# Fitting a helical minibinder to a DUF3572 protein

A phenylalanine stands out on one helical face of the DUF3572 domain-containing protein from Rhodobacterales, in a patch of leucines and isoleucines bordered by polar side chains. That face was the target for a 74-residue minibinder.

Target sequence: MKNKEYAEVKALEALNWLSKNPDRLADFLHLNGASISDIFERSKDPEFLVFIIEYCLSSDEIAIECSYALSIKPEELMEILSLLPGGDSYNWT

Starting binder: SFFNFNMDIEEIMKQAKDDKPEVIELLEKYLDEQEDELEELIKEGDNSEEHEIEIFQVLTIIRTIEVLLKMVKN

A model of the two together, with the target as the first chain:
């Protein structure tokens, strides 16, 4: 059964994938106005994990790359987002 | 310092249903190994961006193992 902890593990896997993908990591940092050192402290907060999944959903290309790295289907990223604390209350436009 | 732990959540949870204490012991061992790696990285005192990313990667793995332990113990 997929639950909150499952979604947290998947979001942390996405963060690890970002750390191994310099172009995507730089893109993510720029969009969030963050440094590498800031990201780890923020990752202790479930709301930050939501930002990671939202980044992966920000374009079809990123969603495909991320989901491939996580061994999931791209549509599962939305499911992961909905399971994270605060994910279903976020209104992305 | 290459991390080669292959974390398949579904397989870990399946094995935990069969032998929970064994999975907890394995995850705690991996956690200890990552915490030792983190300590070594911090002691190096290198201020390069590559070093910061290396520390970040280990911290992310530690956090992942901590969440996995929570899942298995619950």

All the structures here were predicted by computer, and the outcomes were calculated from their interfaces rather than measured.

The starting binder made most of its contacts through its third helix. The early part of that helix lay against target Leu25, Ile36 and Phe40, the middle crossed Leu12 and Asn16, and the far end reached Glu5, Tyr6 and Val9. Every replacement was made in the binder, on the best design so far.

## Along the third helix

I53H reduced predicted binding. Binder Ile53, early in the third helix, rested against target Leu25, and histidine did the same. A more polar ring may have been a poorer partner for leucine, although the contacts alone did not show why. Ile53 stayed.

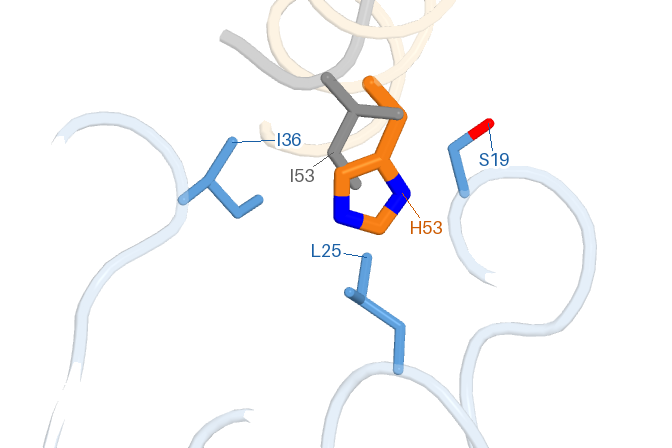
I53H near target Ser19, Leu25 and Ile36, with the old side chain in gray, the new one in orange and target residues in blue. Each close-up shows one of several predicted models, with close polar atoms joined by dashes; a bond that most other predictions lack is treated as absent in the text.

With T64I, predicted affinity increased. Binder Thr64, midway along the contact face, had only grazed target Val9 and Leu12, whereas isoleucine settled against Leu12 and Glu13. The larger, nonpolar side chain probably filled that space better, outweighing the loss of contacts from binder Thr60 to target Leu15 and binder Arg63 to target Lys44. This became the best design so far.

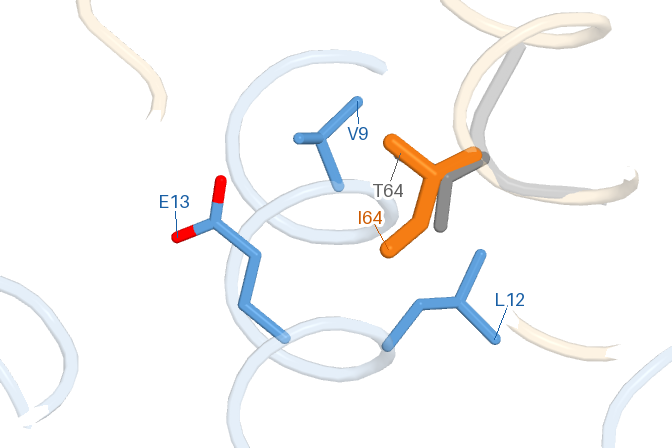
T64I beside target Val9, Leu12 and Glu13.

Pairing I9V with Q57N lowered predicted affinity. In the binder's first helix, Val9 still met target Tyr6 and Val9. Binder Gln57 had leaned on target Ser19 and hydrogen-bonded to both its backbone and its side chain, but the shorter asparagine kept only the side-chain bond. Lost reach was a plausible cause, though the two replacements were not separated. Neither was kept.

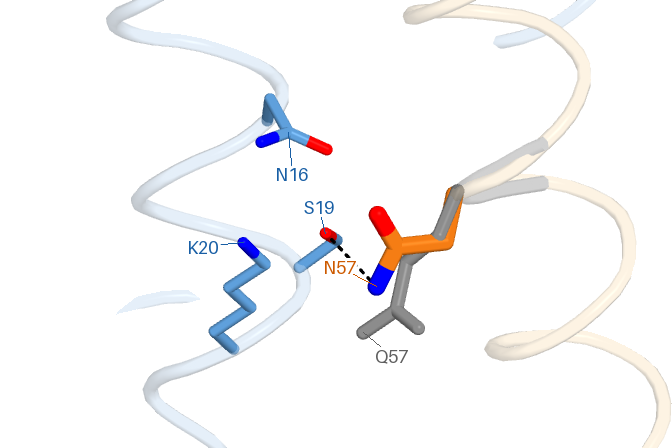
Q57N with target Asn16, Ser19 and Lys20.

## The N-terminal loop and the rim

A design carrying N6Q and E52F had reduced predicted binding. At binder loop position 6, a hydrogen bond to target Ser71 gave way to one with the backbone of target Ala69. On the third helix, Glu52 had lain against target Ile36, which phenylalanine hardly reached, so the added hydrophobic bulk bought no packing there. Binder Lys70 gained contact with target Glu5, but the pair was dropped.

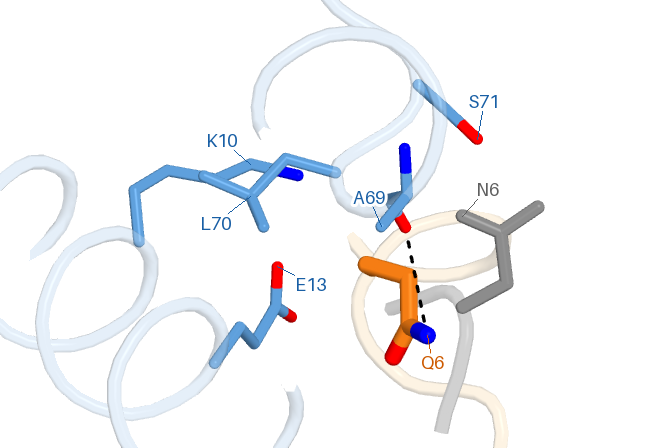
N6Q among target Lys10, Glu13, Ala69, Leu70 and Ser71.

F5M left predicted binding essentially unchanged. Phe5, in the binder's loop, only brushed target Glu13, and methionine found no consistent partner, so there was apparently little to lose. The best design so far retained Phe5.

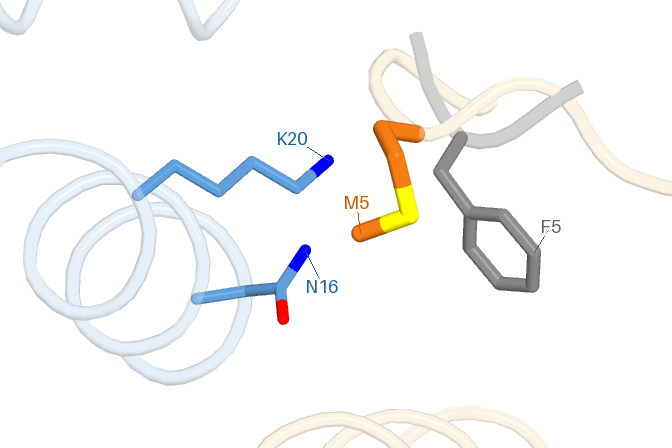
F5M shown with target Asn16 and Lys20.

## The hydrophobic patch and its flanks

F56L and Q57E together improved predicted binding. Binder Phe56 had sat among target Leu15, Ser19, Ile36, Ile39 and Phe40. Leucine gave up Leu15 and Ile36, kept the others and added Leu25. Binder Glu57 lost glutamine's hydrogen bonds to target Ser19, but lay against Ser19 and Lys20 and bonded through its own backbone to Asn16.

Nearby, binder Ile55 now reached target Phe40, while binder Thr60 regained target Leu15 and hydrogen-bonded to Asn16. A smaller residue at 56 may have let the helix seat better, and glutamate may have suited the neighboring lysine's positive charge. Neither could be credited alone, and both were carried forward.

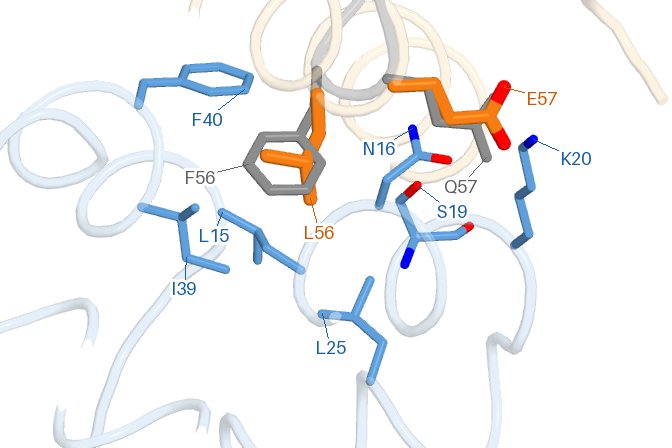
F56L and Q57E against target Leu15, Asn16, Ser19, Lys20, Leu25, Ile39 and Phe40.

Predicted affinity decreased when E52G was combined with K70H. Without a side chain, binder position 52 only skimmed target Ile36 and Phe40, and glycine also tends to destabilize helices. At the far end, binder Lys70 had formed a salt bridge with target Glu5. Histidine, usually neutral, stayed in contact but offered a hydrogen bond instead. Binder Glu57 also slipped off target Ser19. Either replacement could have been responsible, and both were discarded.

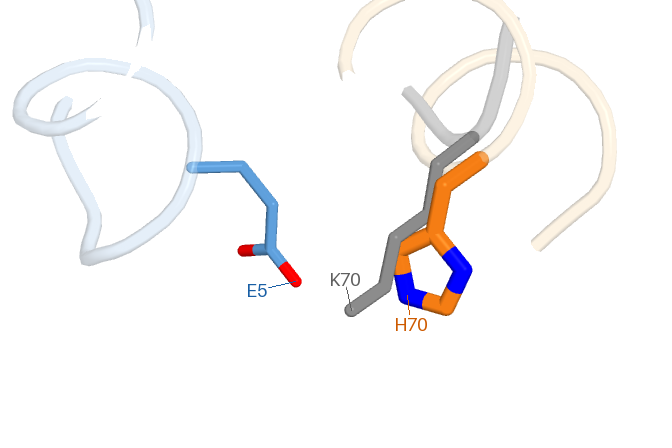
K70H next to target Glu5.

L59F with T60S raised predicted affinity. Binder Leu59 had touched only target Phe40, while phenylalanine covered Ser43 as well, plausibly benefiting from having one aromatic ring beside another. Binder Ser60 preserved threonine's contacts with target Leu15 and Asn16, including the hydrogen bond to Asn16, suggesting that the methyl group was dispensable. Binder Leu56 gained target Leu15, and binder Glu57 lost target Ser19. The pair entered the best design so far, with their individual shares unknown.

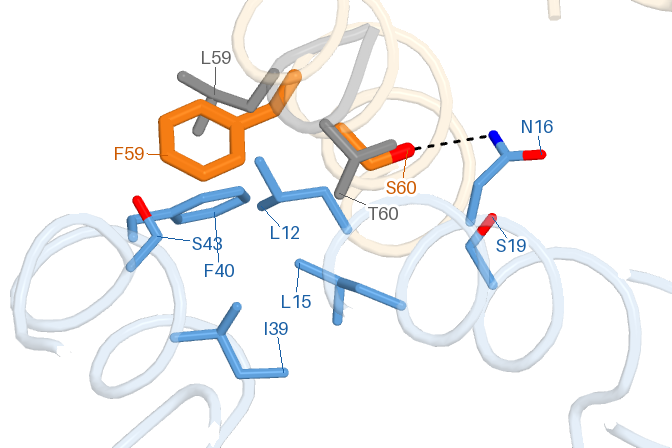
L59F and T60S with target Leu12, Leu15, Asn16, Phe40 and Ser43.

## The two ends of the contact helix

Y30A plus M71Y reduced predicted binding. Position 30, in the binder's second helix, had no lasting target contact as either residue. Binder Met71 had rested on target Glu5 and Tyr6, whereas tyrosine lay against Asn3 and Glu5 and hydrogen-bonded to the backbone of Met1. Meanwhile, binder Lys70 lost both its packing and its salt bridge with target Glu5, which may have cost more than the new bond supplied. Neither replacement was retained.

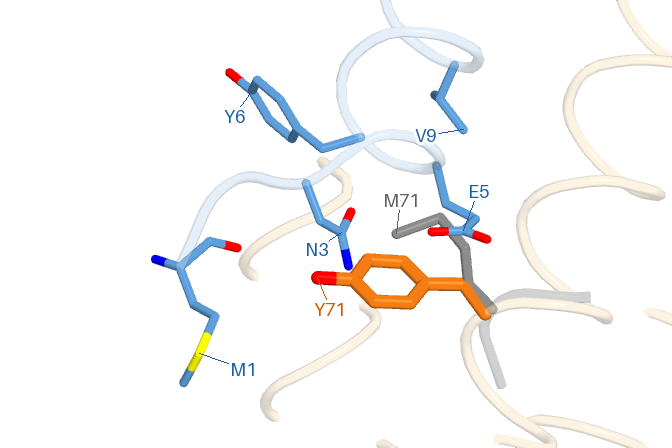
M71Y near target Met1, Asn3, Glu5, Tyr6 and Val9.

After E10D and E52Q, predicted affinity was about the same. Binder position 10, in the first helix, made no steady contact before or after, and Gln52 met target Ile36 just as glutamate had. That contact seemed to depend on the side chain's carbon stem more than its charge. The pair was not adopted.

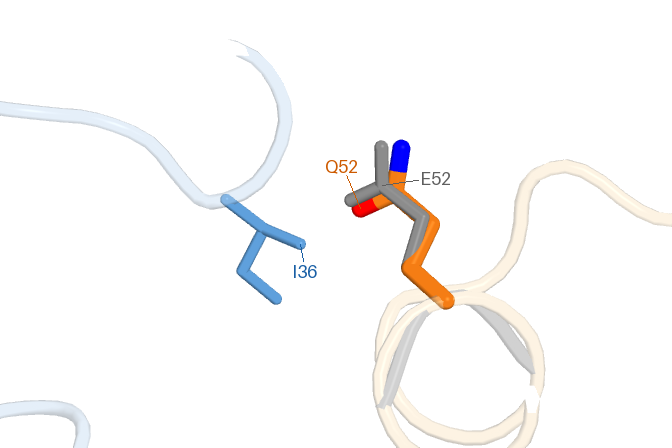
E52Q beside target Ile36.

I53L made no appreciable difference to predicted binding. By now binder Ile53 touched target Ser19 and Leu25, and leucine exchanged both for Pro22. One modest patch of contact apparently substituted for another, and Ile53 remained.

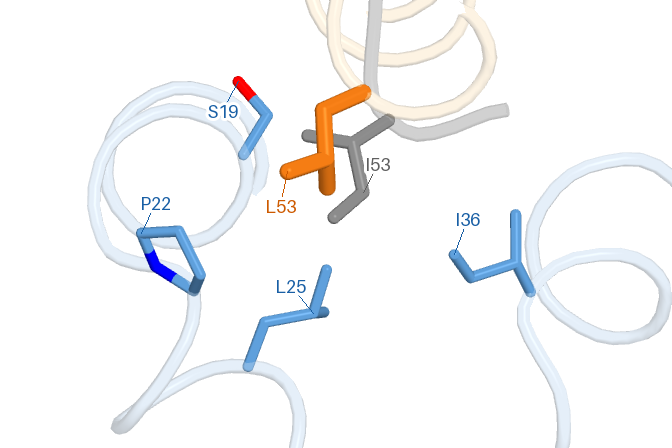
I53L with target Ser19, Pro22, Leu25 and Ile36.

M71Y on its own decreased predicted affinity. The tyrosine again met target Asn3 and Glu5 without reaching Tyr6, and binder Lys70 again lost its packing and salt bridge with Glu5. Binder Ile9 also lost target Lys10. The replacement was therefore unfavorable even without Y30A, perhaps because a rigid ring disturbed an arrangement that flexible methionine allowed. Met71 was kept.

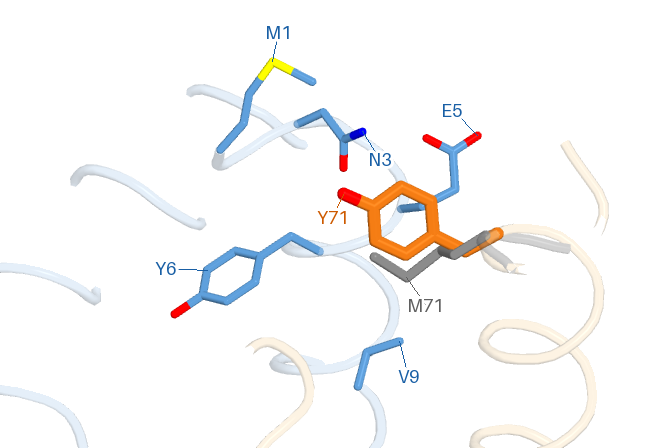
M71Y as a single replacement, with target Met1, Asn3, Glu5, Tyr6 and Val9.

## Around target Ser19, Phe40 and Val9

Predicted binding was reduced by L56I. Binder Leu56 contacted target Leu15, Ser19, Leu25, Ile39 and Phe40, and isoleucine traded Leu25 for Ile36. Farther away, binder Met71 lost target Tyr6. Since the two side chains are the same size, shape was the likely issue: branching next to the backbone may have shifted how the helix sat. Leu56 stayed.

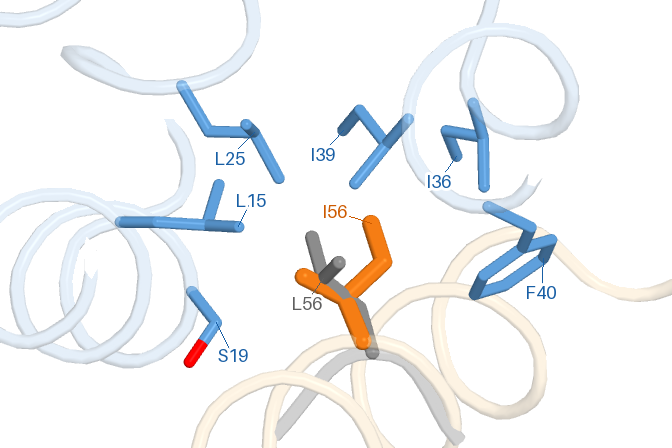
L56I among target Leu15, Ser19, Leu25, Ile36, Ile39 and Phe40.

The design with E57Y and L68D had lower predicted affinity. Binder Tyr57 touched target Asn16 and Lys20 but lacked the backbone hydrogen bond to Asn16. Binder Leu68 had covered target Val9, which the short, charged aspartate scarcely reached. In the first helix, binder Ile9 lost target Tyr6, Val9 and Lys10, and binder Glu10 came close to the like charge of target Glu13. Disruption of the nonpolar cluster around target Val9 was a reasonable explanation, though E57Y may have contributed. Both were set aside.

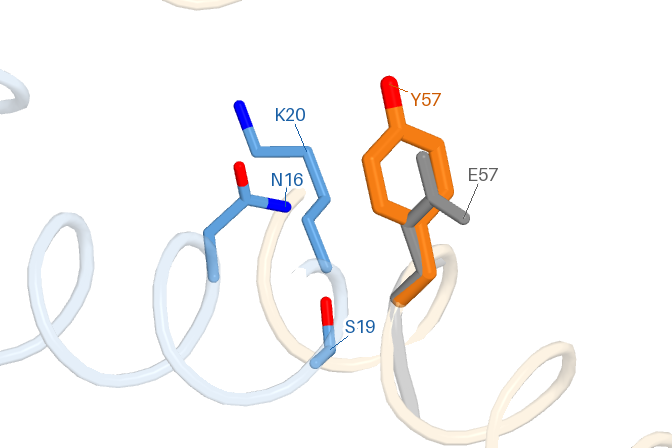
E57Y alongside target Asn16, Ser19 and Lys20.

With I55M, predicted affinity held roughly steady. Binder Ile55 lay against target Phe40, and methionine made only glancing contact, so this peripheral interaction probably contributed little. The best design so far kept Ile55.

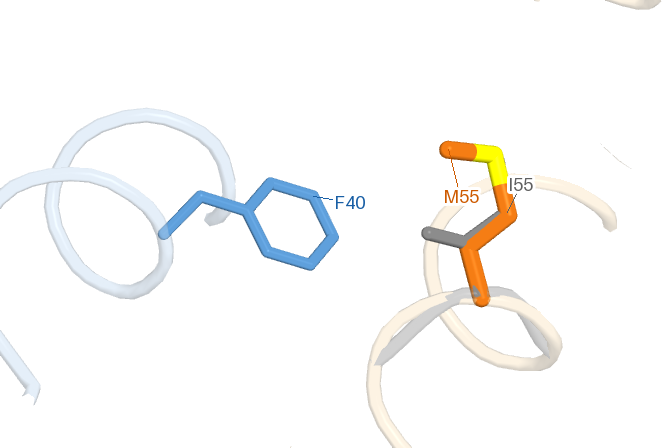
I55M beside target Phe40.

L56M reduced predicted binding. Methionine kept target Leu15, Ser19, Leu25 and Ile39 and extended to Leu18, but lost Phe40. Binder Glu57 also lost its backbone hydrogen bond to target Asn16, and binder Met71 came away from target Tyr6. As with isoleucine, a different hydrophobic shape seemed to unsettle contacts elsewhere along the helix. The replacement was not kept.

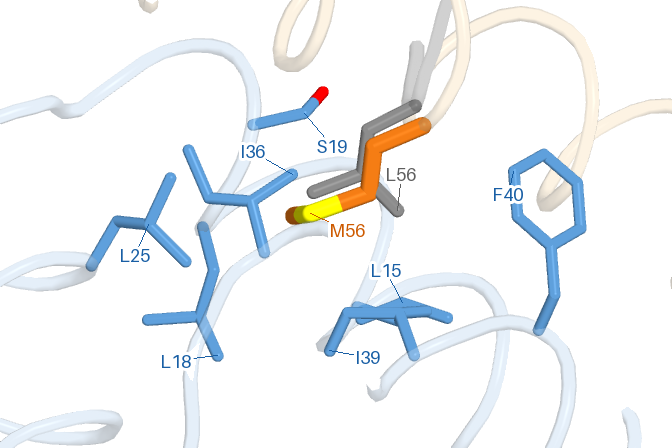
L56M surrounded by target Leu15, Leu18, Ser19, Leu25, Ile36, Ile39 and Phe40.

## The whole interface

The best design overall came from adding L59F and T60S to T64I, F56L and Q57E. Its predicted binding was greatly improved over the start, and its interface was modelled with confidence.

Final binder: SFFNFNMDIEEIMKQAKDDKPEVIELLEKYLDEQEDELEELIKEGDNSEEHEIEILEVFSIIRIIEVLLKMVKN

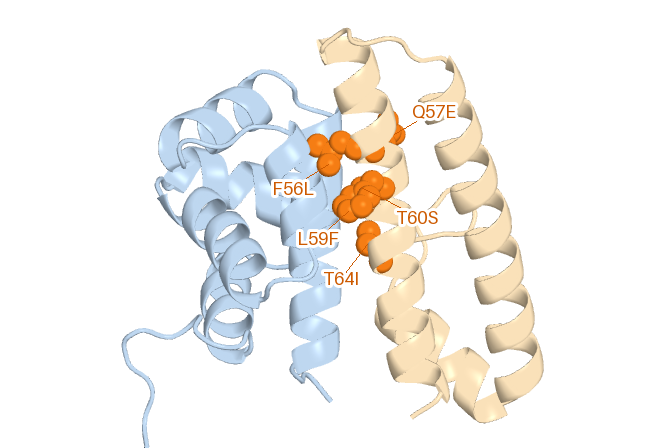
The final complex, with the target in pale blue, the binder in pale orange and side chains that differ from the start as orange spheres.

The predictions favored a helix with carefully shaped nonpolar residues facing the target. At binder position 56, leucine suited the patch of target Leu15, Leu25, Ile39 and Phe40 better than isoleucine or methionine. Isoleucine at 64, against target Leu12 and Glu13, was the only gain traced to a single replacement. Phenylalanine at 59, beside target Phe40, was favored together with a small hydroxyl side chain at 60. That serine and the backbone of binder Glu57 both hydrogen-bonded to target Asn16.

At the far end, the models favored nonpolar binder Ile9, Val67 and Leu68 around target Val9, flexible Met71 against target Tyr6, and positively charged Lys70 opposite target Glu5. Binder positions 5, 10, 52, 53 and 55 tolerated conservative replacements without predicted benefit.

The clearest things to avoid were histidine at 53, isoleucine or methionine at 56, and tyrosine at 71. Paired replacements also argued, less conclusively, against glycine or phenylalanine at 52, asparagine or tyrosine at 57, aspartate at 68, and giving up the salt bridge at 70.